The starting design was an 87-residue helical minibinder, modelled against a SnoaL-like domain-containing protein.

Target: MGLTAMESNLDIIRATYEGASEENVRNLLAALAPNATWTEAAGFPYAGTYTGPEAIIANVFQRLATEWIDYRAEVHTYLADGDRVAAFGVYSGTYRKTGKAMTATFAHLYRLKDGKIVSMEQYVDSAMVRQALVD

Starting design: LSKFLKKIKKEVKKIVKDFLKKNPGATPLEVVNNLGGKVKKAVSSVKSDDDLAEMLLAAWNDAKADGDTAAAFAISALFLFVKFNRN

Predicted starting complex, target first:
């Protein structure tokens, strides 16, 4: 067994946001622990805690991809300390059913163990997201 | 779905089913690594984001209706890979 050089927790998380979209997705799927928990904030349309990559994809990312046009998460600030990384940024997108655009500030708080994401918690300006959902 | 999109949906479903037959229990990462490029090529003629999303969702719904949870998860992972823009 060869040891690979460990990326910092910050580098692992940056790789899920900052590259080409395809690489971001690949890096996220590689970083997720099998039992990782992914919590979408109360007030967000997909509110709840989802466990494992399959549930996270189906309940969060697939819905974002189908229900929104050009949904993006752009990070402008990272903070890292020990096993935690926080990413702060802005969502943008247009809700398909209403045609309404929104921008909403967010934070994603990650915990990592052995270079894998074991949890993520979303904090979001849900009022700005929710105004796009209704005519 | 148009006849055009139904044809592409059929192609995507076949790609996924053939792979899973040979690779039972494939993880989302393994699906993306092995099928991502092939599926992107198969859907490359679908120019509208709306049409792409509708067609991929239809493929996912077919897998769910068939009770094929492995195919549904694979299609979800490919959906994320070809459509979701995290940046």
């Amino acid at each position: 067994m060869g040891l690979t050089a460990m990326e910092s927790n910050l580098d692992i998380i940056r790789a899920t946001y900052e590259g080409a979209s395809e690489e971001n997705v690949r890096n996220l799927l590689a970083a997720l622990a099998p039992n990782a928990t992914w919590t979408e904030a109360a007030g967000f349309p997909y509110a709840g805690t989802y466990t494992g990559p399959e549930a996270i994809i189906a309940n969060v990312f697939q819905r974002l991809a189908t229900e929104w046009i050009d949904y993006r998460a752009e990070v402008h600030t990272y903070l890292a300390d020990g096993d935690r990384v926080a990413a702060f940024g802005v969502y943008s997108g247009t809700y398909r059913k209403t045609g309404k655009a929104m921008t909403a500030t967010f934070a994603h708080l990650y915990r990592l163990k052995d270079g894998k994401i074991v949890s993520m918690e979303q904090y979001v300006d849900s009022a700005m997201v929710r105004q796009a959902l209704v005519d | 779905l148009s006849k055009f999109l139904k044809k592409i949906k059929k192609e995507v479903k076949k790609i996924v089913k053939d792979f899973l037959k040979k690779n039972p229990g494939a993880t989302p990462l393994e699906v993306v690594n092995n099928l991502g490029g092939k599926v992107k090529k198969a859907v490359s003629s679908v120019k509208s984001d709306d049409d792409l999303a509708e067609m991929l969702l239809a493929a996912w719904n077919d897998a769910k209706a068939d009770g094929d949870t492995a195919a549904a998860f694979a299609i979800s992972a490919l959906f994320l890979f070809v459509k979701f823009n995290r940046n």

It sat with its second, third and fourth helices against a mostly helical face of the target. Binder P28, L29, V32, L80, F81 and F84 covered a hydrophobic patch that included target V25, L29, I57 and F61. Around it, binder K40 and D50 formed salt bridges with target E22 and R96 respectively, and the binder's C-terminal tail reached target T16 and Y17. All structures were computed, and the effects on binding are estimates that no experiment has tested.

## Candidate 1: L29M

Against the starting design, which served as the first baseline, L29M was predicted to be worse. The binder's leucine, in helix 2, had rested against target L29 and A30. The variant could not be placed reliably, so there were no new contacts to inspect. A branched leucine may fit this spot better than a longer, more flexible methionine. The change was dropped.

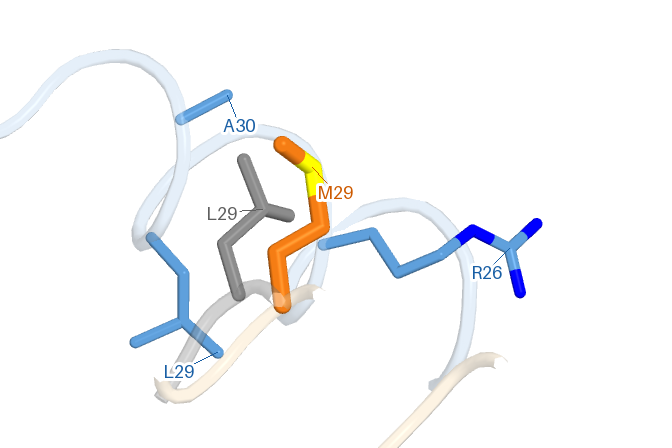
Binder change L29M beside target R26, L29 and A30, with the old side chain gray, the new one orange and target residues blue. The close-ups each come from a single predicted structure, whose polar contacts are dashed; some don't hold up in repeat predictions, and the text doesn't count them.

## Candidate 2: V32E and K83A

Predicted affinity for the V32E and K83A variant went down. Binder V32 had touched target L29, while binder K83 lay against target A65, near the like charge of R96. No dependable model of the new complex emerged. A carboxylate pressed against a leucine is a plausible cause, but the changes were not separated, and neither was kept.

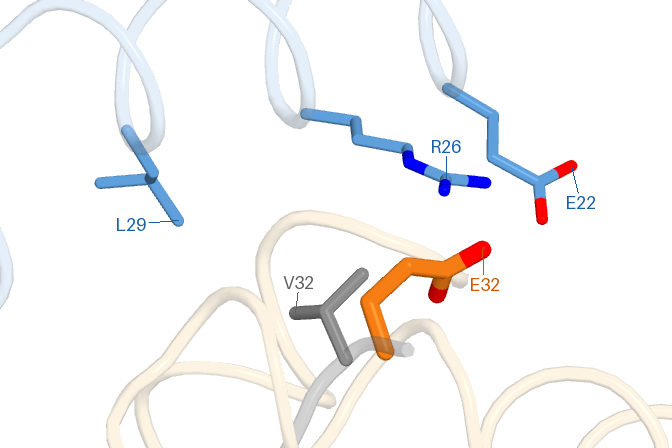
Binder change V32E with target E22, R26 and L29.

## Candidate 3: A77V

The A77V variant was expected to bind about as strongly as the baseline. This alanine in binder helix 4 had only grazed target I57, and valine brushed both I57 and L29 without settling against either. Elsewhere, binder R86 gained contact with target L28, and binder F81 lost target V25. The extra bulk seemed to bury little, and alanine stayed.

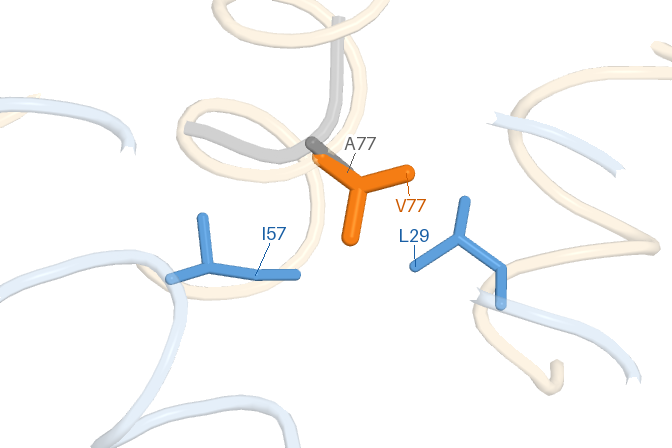
Binder change A77V with target L29 and I57.

## Candidate 4: N85W

N85W yielded a binder predicted to grip the target about as firmly as the baseline. The tail asparagine had lightly touched target S21, Y71 and R72. Tryptophan reached target F61, but binder F84 gave up F61 and L64 for S21, and binder F81 lost target V25. One aromatic ring apparently displaced another for no net gain, and the change was not adopted.

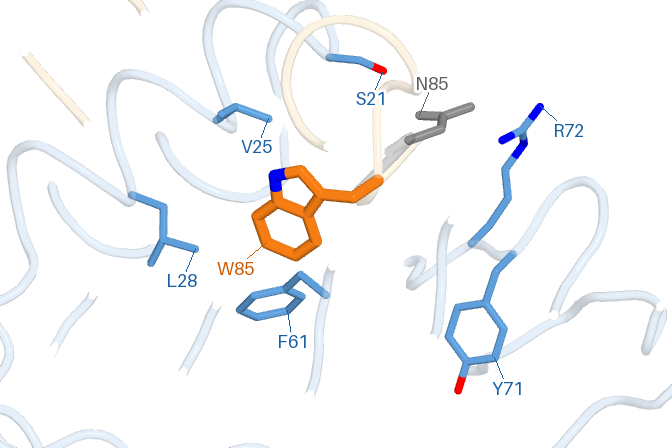
Binder change N85W among target S21, V25, L28, F61, Y71 and R72.

## Candidate 5: L29I and K40Y

In the variant with L29I and K40Y, the modelled interaction was weakened. Binder L29 had contacted target L29 and A30, and binder K40 had paired with target E22. The variant's placement was too uncertain to read. Tyrosine cannot make that salt bridge, and isoleucine branches closer to the backbone than leucine, so either change could have been responsible. Both were discarded.

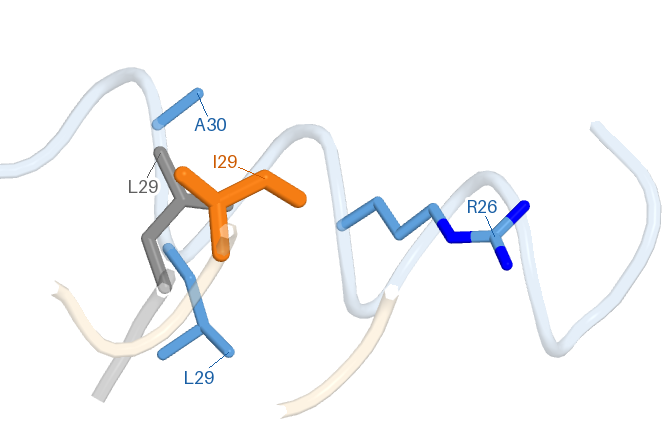
Binder change L29I with target R26, L29 and A30.

## Candidate 6: R86V

Set against the baseline, R86V was computed to be roughly equivalent. The binder's arginine had lain along target T16, Y17 and N24, hydrogen bonding to the T16 backbone and to Y17 and Y110. Valine held no lasting contact, and binder L57 also lost target T66. The contacts did not explain why so much could go at no evident cost. Arginine remained.

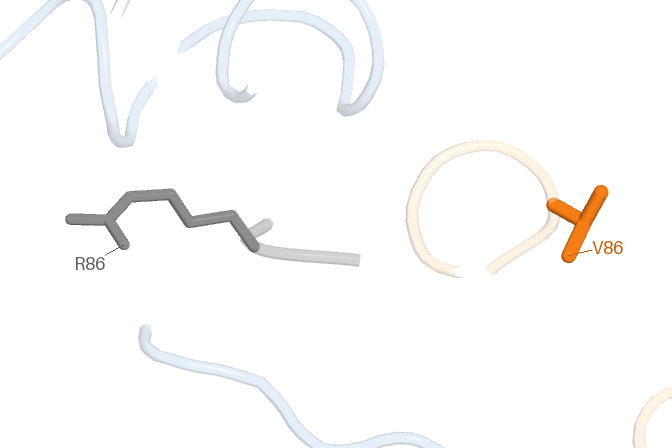
Binder change R86V, with the old binder laid onto the new pose and no target residue close enough to draw.

## Candidate 7: L57N

Predicted affinity for the L57N variant stayed about the same. The leucine in binder helix 3 had leaned on target T66, whereas asparagine only skimmed target Q62 and T66. A hydrophobic contact on this polar stretch was probably worth little, and the baseline was left as it was.

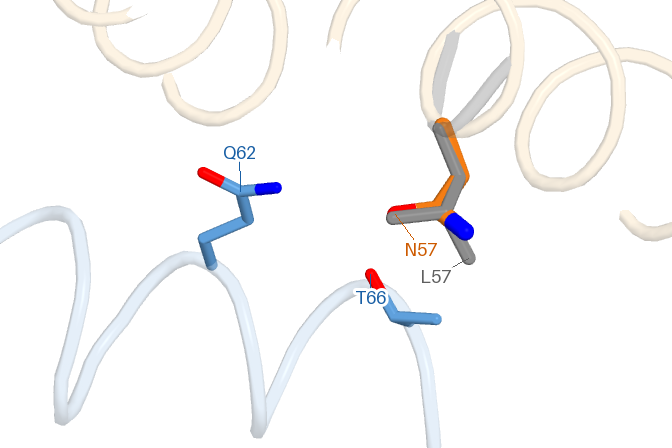
Binder change L57N with target Q62 and T66.

## Candidate 8: F79T

The F79T variant was predicted to bind far more strongly than the baseline. The phenylalanine in binder helix 4 had pressed on target Q62, A65 and T66, which threonine scarcely reached. Binder D49 gained a salt bridge with target R96, binder S76 exchanged its hydrogen bond to target Q62 for a packing contact, and binder L57 lost target T66.

The ring may have been too bulky for this largely polar ridge, so that removing it let the binder seat more comfortably. A side chain can make contacts and still be in the way. F79T entered the baseline.

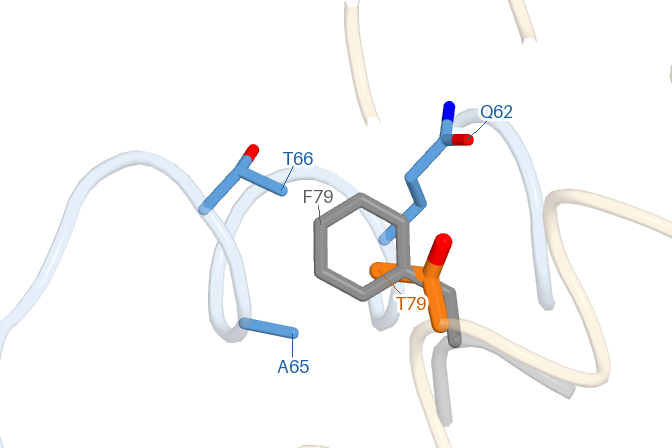
Binder change F79T with target Q62, A65 and T66.

## Candidate 9: L80F

L80F gave a binder expected to hold the target more firmly than the new baseline. There, binder L80 had contacted target V25 and F61. Phenylalanine kept both and extended to target L28, L29 and I57. Binder S76 also picked up target A58, and binder T79 closed onto target Q62. Unlike its neighbour at 79, this position faced a broad hydrophobic surface, which the larger ring probably covered more completely. L80F was carried forward.

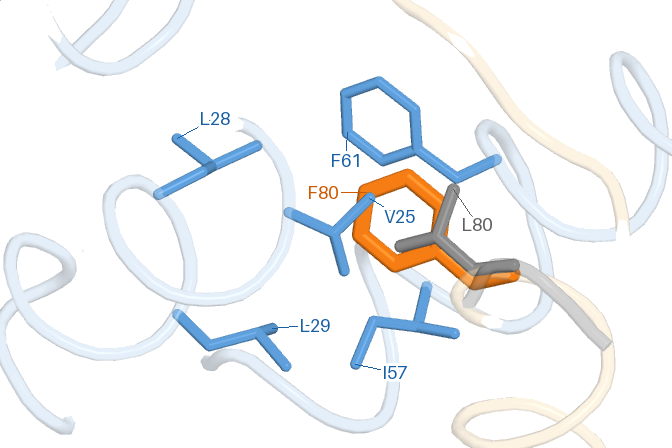
Binder change L80F among target V25, L28, L29, I57 and F61.

## Candidate 10: S76H and F84W

With S76H and F84W together, the predicted interaction was essentially preserved. Histidine met target A58 and Q62 as serine had. Tryptophan retained the phenylalanine's contacts with target F61, L64, A65 and Y71, adding V25 and a backbone hydrogen bond to S21. Binder K83 gained target T66, while binder W60 lost target Q62. The changes may each have been neutral or may have cancelled out, and neither was kept.

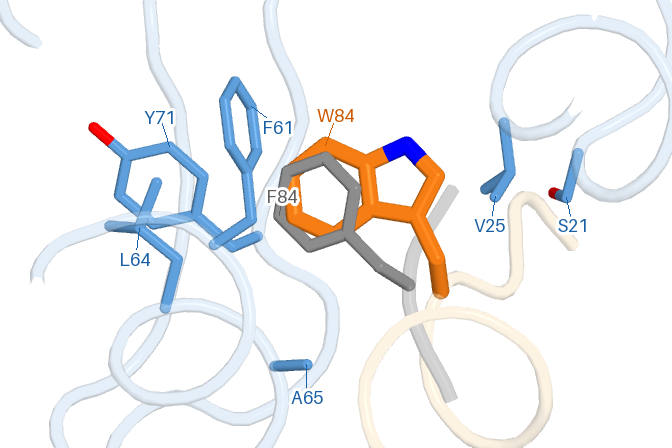
Binder change F84W among target S21, V25, F61, L64, A65 and Y71.

## Candidate 11: S76T

Relative to the baseline, S76T was predicted to be far worse. Threonine kept the serine's contacts with target A58 and Q62, and added I57 and a hydrogen bond to Q62. Farther away, binder A53 lost target T66 and binder F84 lost target A65.

These shifts hardly accounted for so large a drop. Since histidine had been tolerated, albeit alongside F84W, size alone was an unlikely cause. Branching right beside the backbone may have disturbed how the helix lay at this spot. Serine stayed.

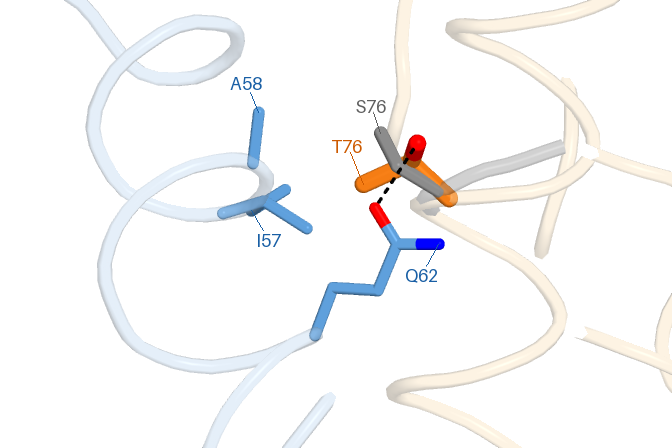
Binder change S76T with target I57, A58 and Q62.

## Candidate 12: F73N and K83M

Predicted affinity went up for the variant with F73N and K83M. Asparagine sat against target E54 as phenylalanine had, offering the carboxylate a polar neighbour. Binder K83 had touched target A65 close to the positive R96, whereas neutral methionine only brushed A65, T66 and R96. Binder L57 gained target Q62 and T66, while binder D49 lost its bridge to target R96 and binder S76 lost target A58.

Relief of charge repulsion and a better polar match were both plausible, but neither change was tried alone. Both joined the baseline.

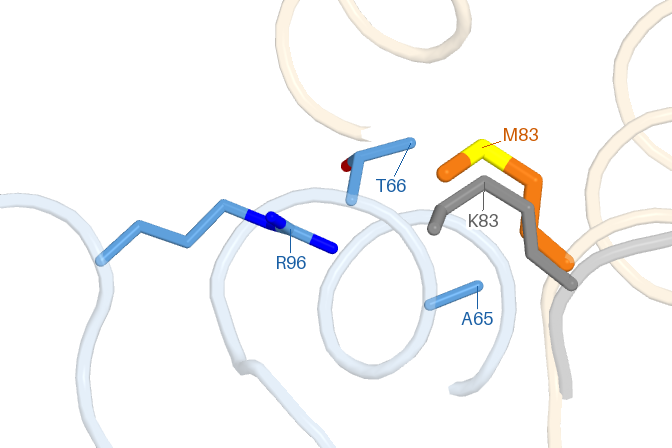
Binder change K83M with target A65, T66 and R96.

## Candidate 13: N85Q

The N85Q variant was computed to bind about as well as this baseline. By now the binder's N85 formed a hydrogen bond with target S21, and glutamine, a methylene longer, bonded to target R72 instead. It looked like an even trade of polar partners, and asparagine was retained.

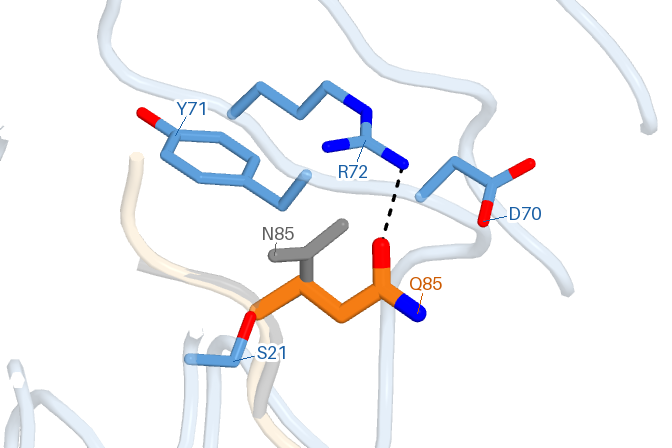
Binder change N85Q with target S21, D70, Y71 and R72.

## Candidate 14: F81Y and N85Q

F81Y with N85Q produced a binder whose predicted grip roughly matched the baseline's. Tyrosine lay over target E22, V25 and R26 as phenylalanine had, and added a hydrogen bond to R26. Glutamine again traded target S21 for R72. Since N85Q alone had been neutral, the hydroxyl seemed to add little, perhaps because its bond merely replaced one to water. Neither change was adopted.

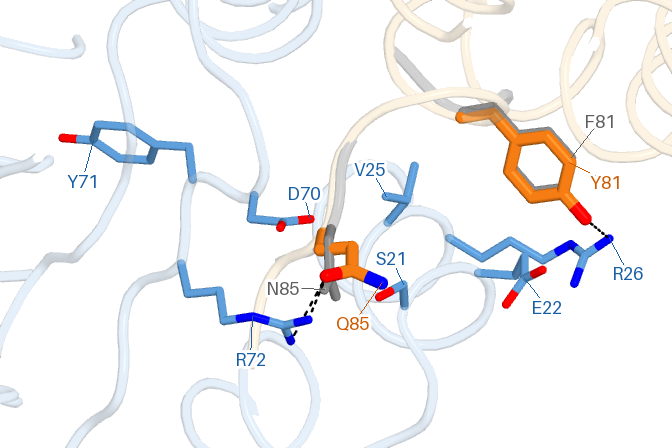
Binder changes F81Y and N85Q with target S21, E22, V25, R26, D70, Y71 and R72.

## Candidate 15: F80M

In the F80M variant, the modelled interaction held at about the same strength. Methionine kept the ring's contacts with target V25, I57 and F61 but gave up L28 and L29. This suggested that aromaticity was not essential. Reaching target I57, which leucine had not done just before L80F, may have mattered more. Phenylalanine stayed.

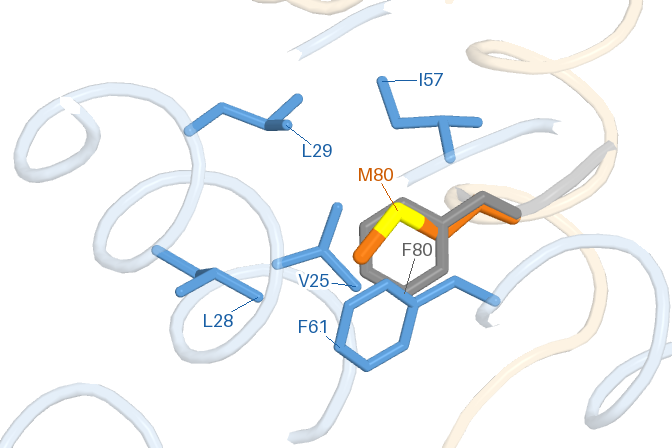
Binder change F80M among target V25, L28, L29, I57 and F61.

## Candidate 16: W60Y

Compared with the baseline, W60Y was predicted to be about equivalent. Tyrosine in binder helix 3 rested on target Q62 just as tryptophan had, and binder N87 gained a hydrogen bond to the backbone of target G19. Either ring seemed adequate here, and the change was not carried forward.

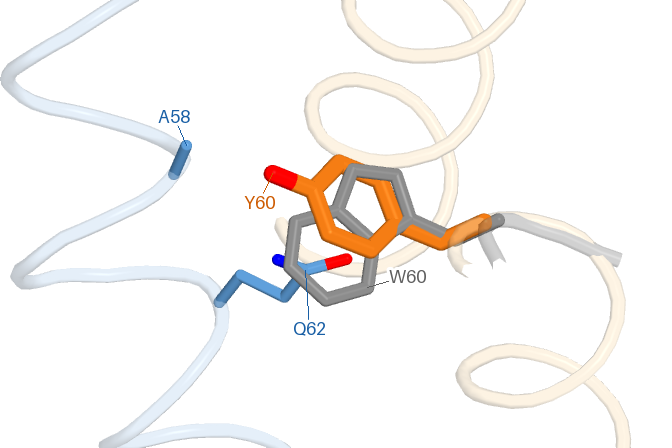
Binder change W60Y with target A58 and Q62.

## The final design

The best design overall was candidate 12, carrying F73N, F79T, L80F and K83M.

Final sequence: LSKFLKKIKKEVKKIVKDFLKKNPGATPLEVVNNLGGKVKKAVSSVKSDDDLAEMLLAAWNDAKADGDTAAANAISALTFFVMFNRN

It was predicted to bind far better than the start, with a confidently modelled interface. All the retained changes lay in helix 4.

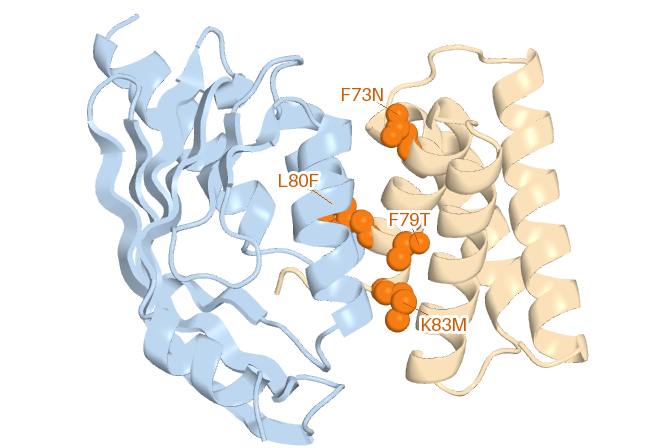
The whole final complex, with the target pale blue, the binder pale orange and the side chains that differ from the start as orange spheres.

## What this target wants

The predictions favored hydrophobic coverage of target V25, L29, I57 and F61. Binder position 80 did best with a far-reaching nonpolar side chain, phenylalanine or methionine. Aromatic rings at binder 81 and 84 flanked it, and P28, L29 and V32 supplied the contacts from helix 2. At the rim, the best model paired binder K40, N33 and D50 with target E22, R26 and R96 respectively, though none of these pairings was tested in isolation.

Along target Q62, A65 and T66, the predictions favored less bulk at binder 79, where threonine far outdid phenylalanine. They also favored the combination of a polar residue at 73, facing target E54, and a neutral one at 83, near target R96. Binder positions 57, 60, 77, 85 and 86 tolerated the replacements tried, even when hydrogen bonds came or went.

The clearest things to avoid in the binder were a large ring at 79 and threonine in place of serine at 76. Helix 2 also looked best left alone, since every candidate that altered L29, V32 or K40, singly or with another change, was predicted to bind more weakly.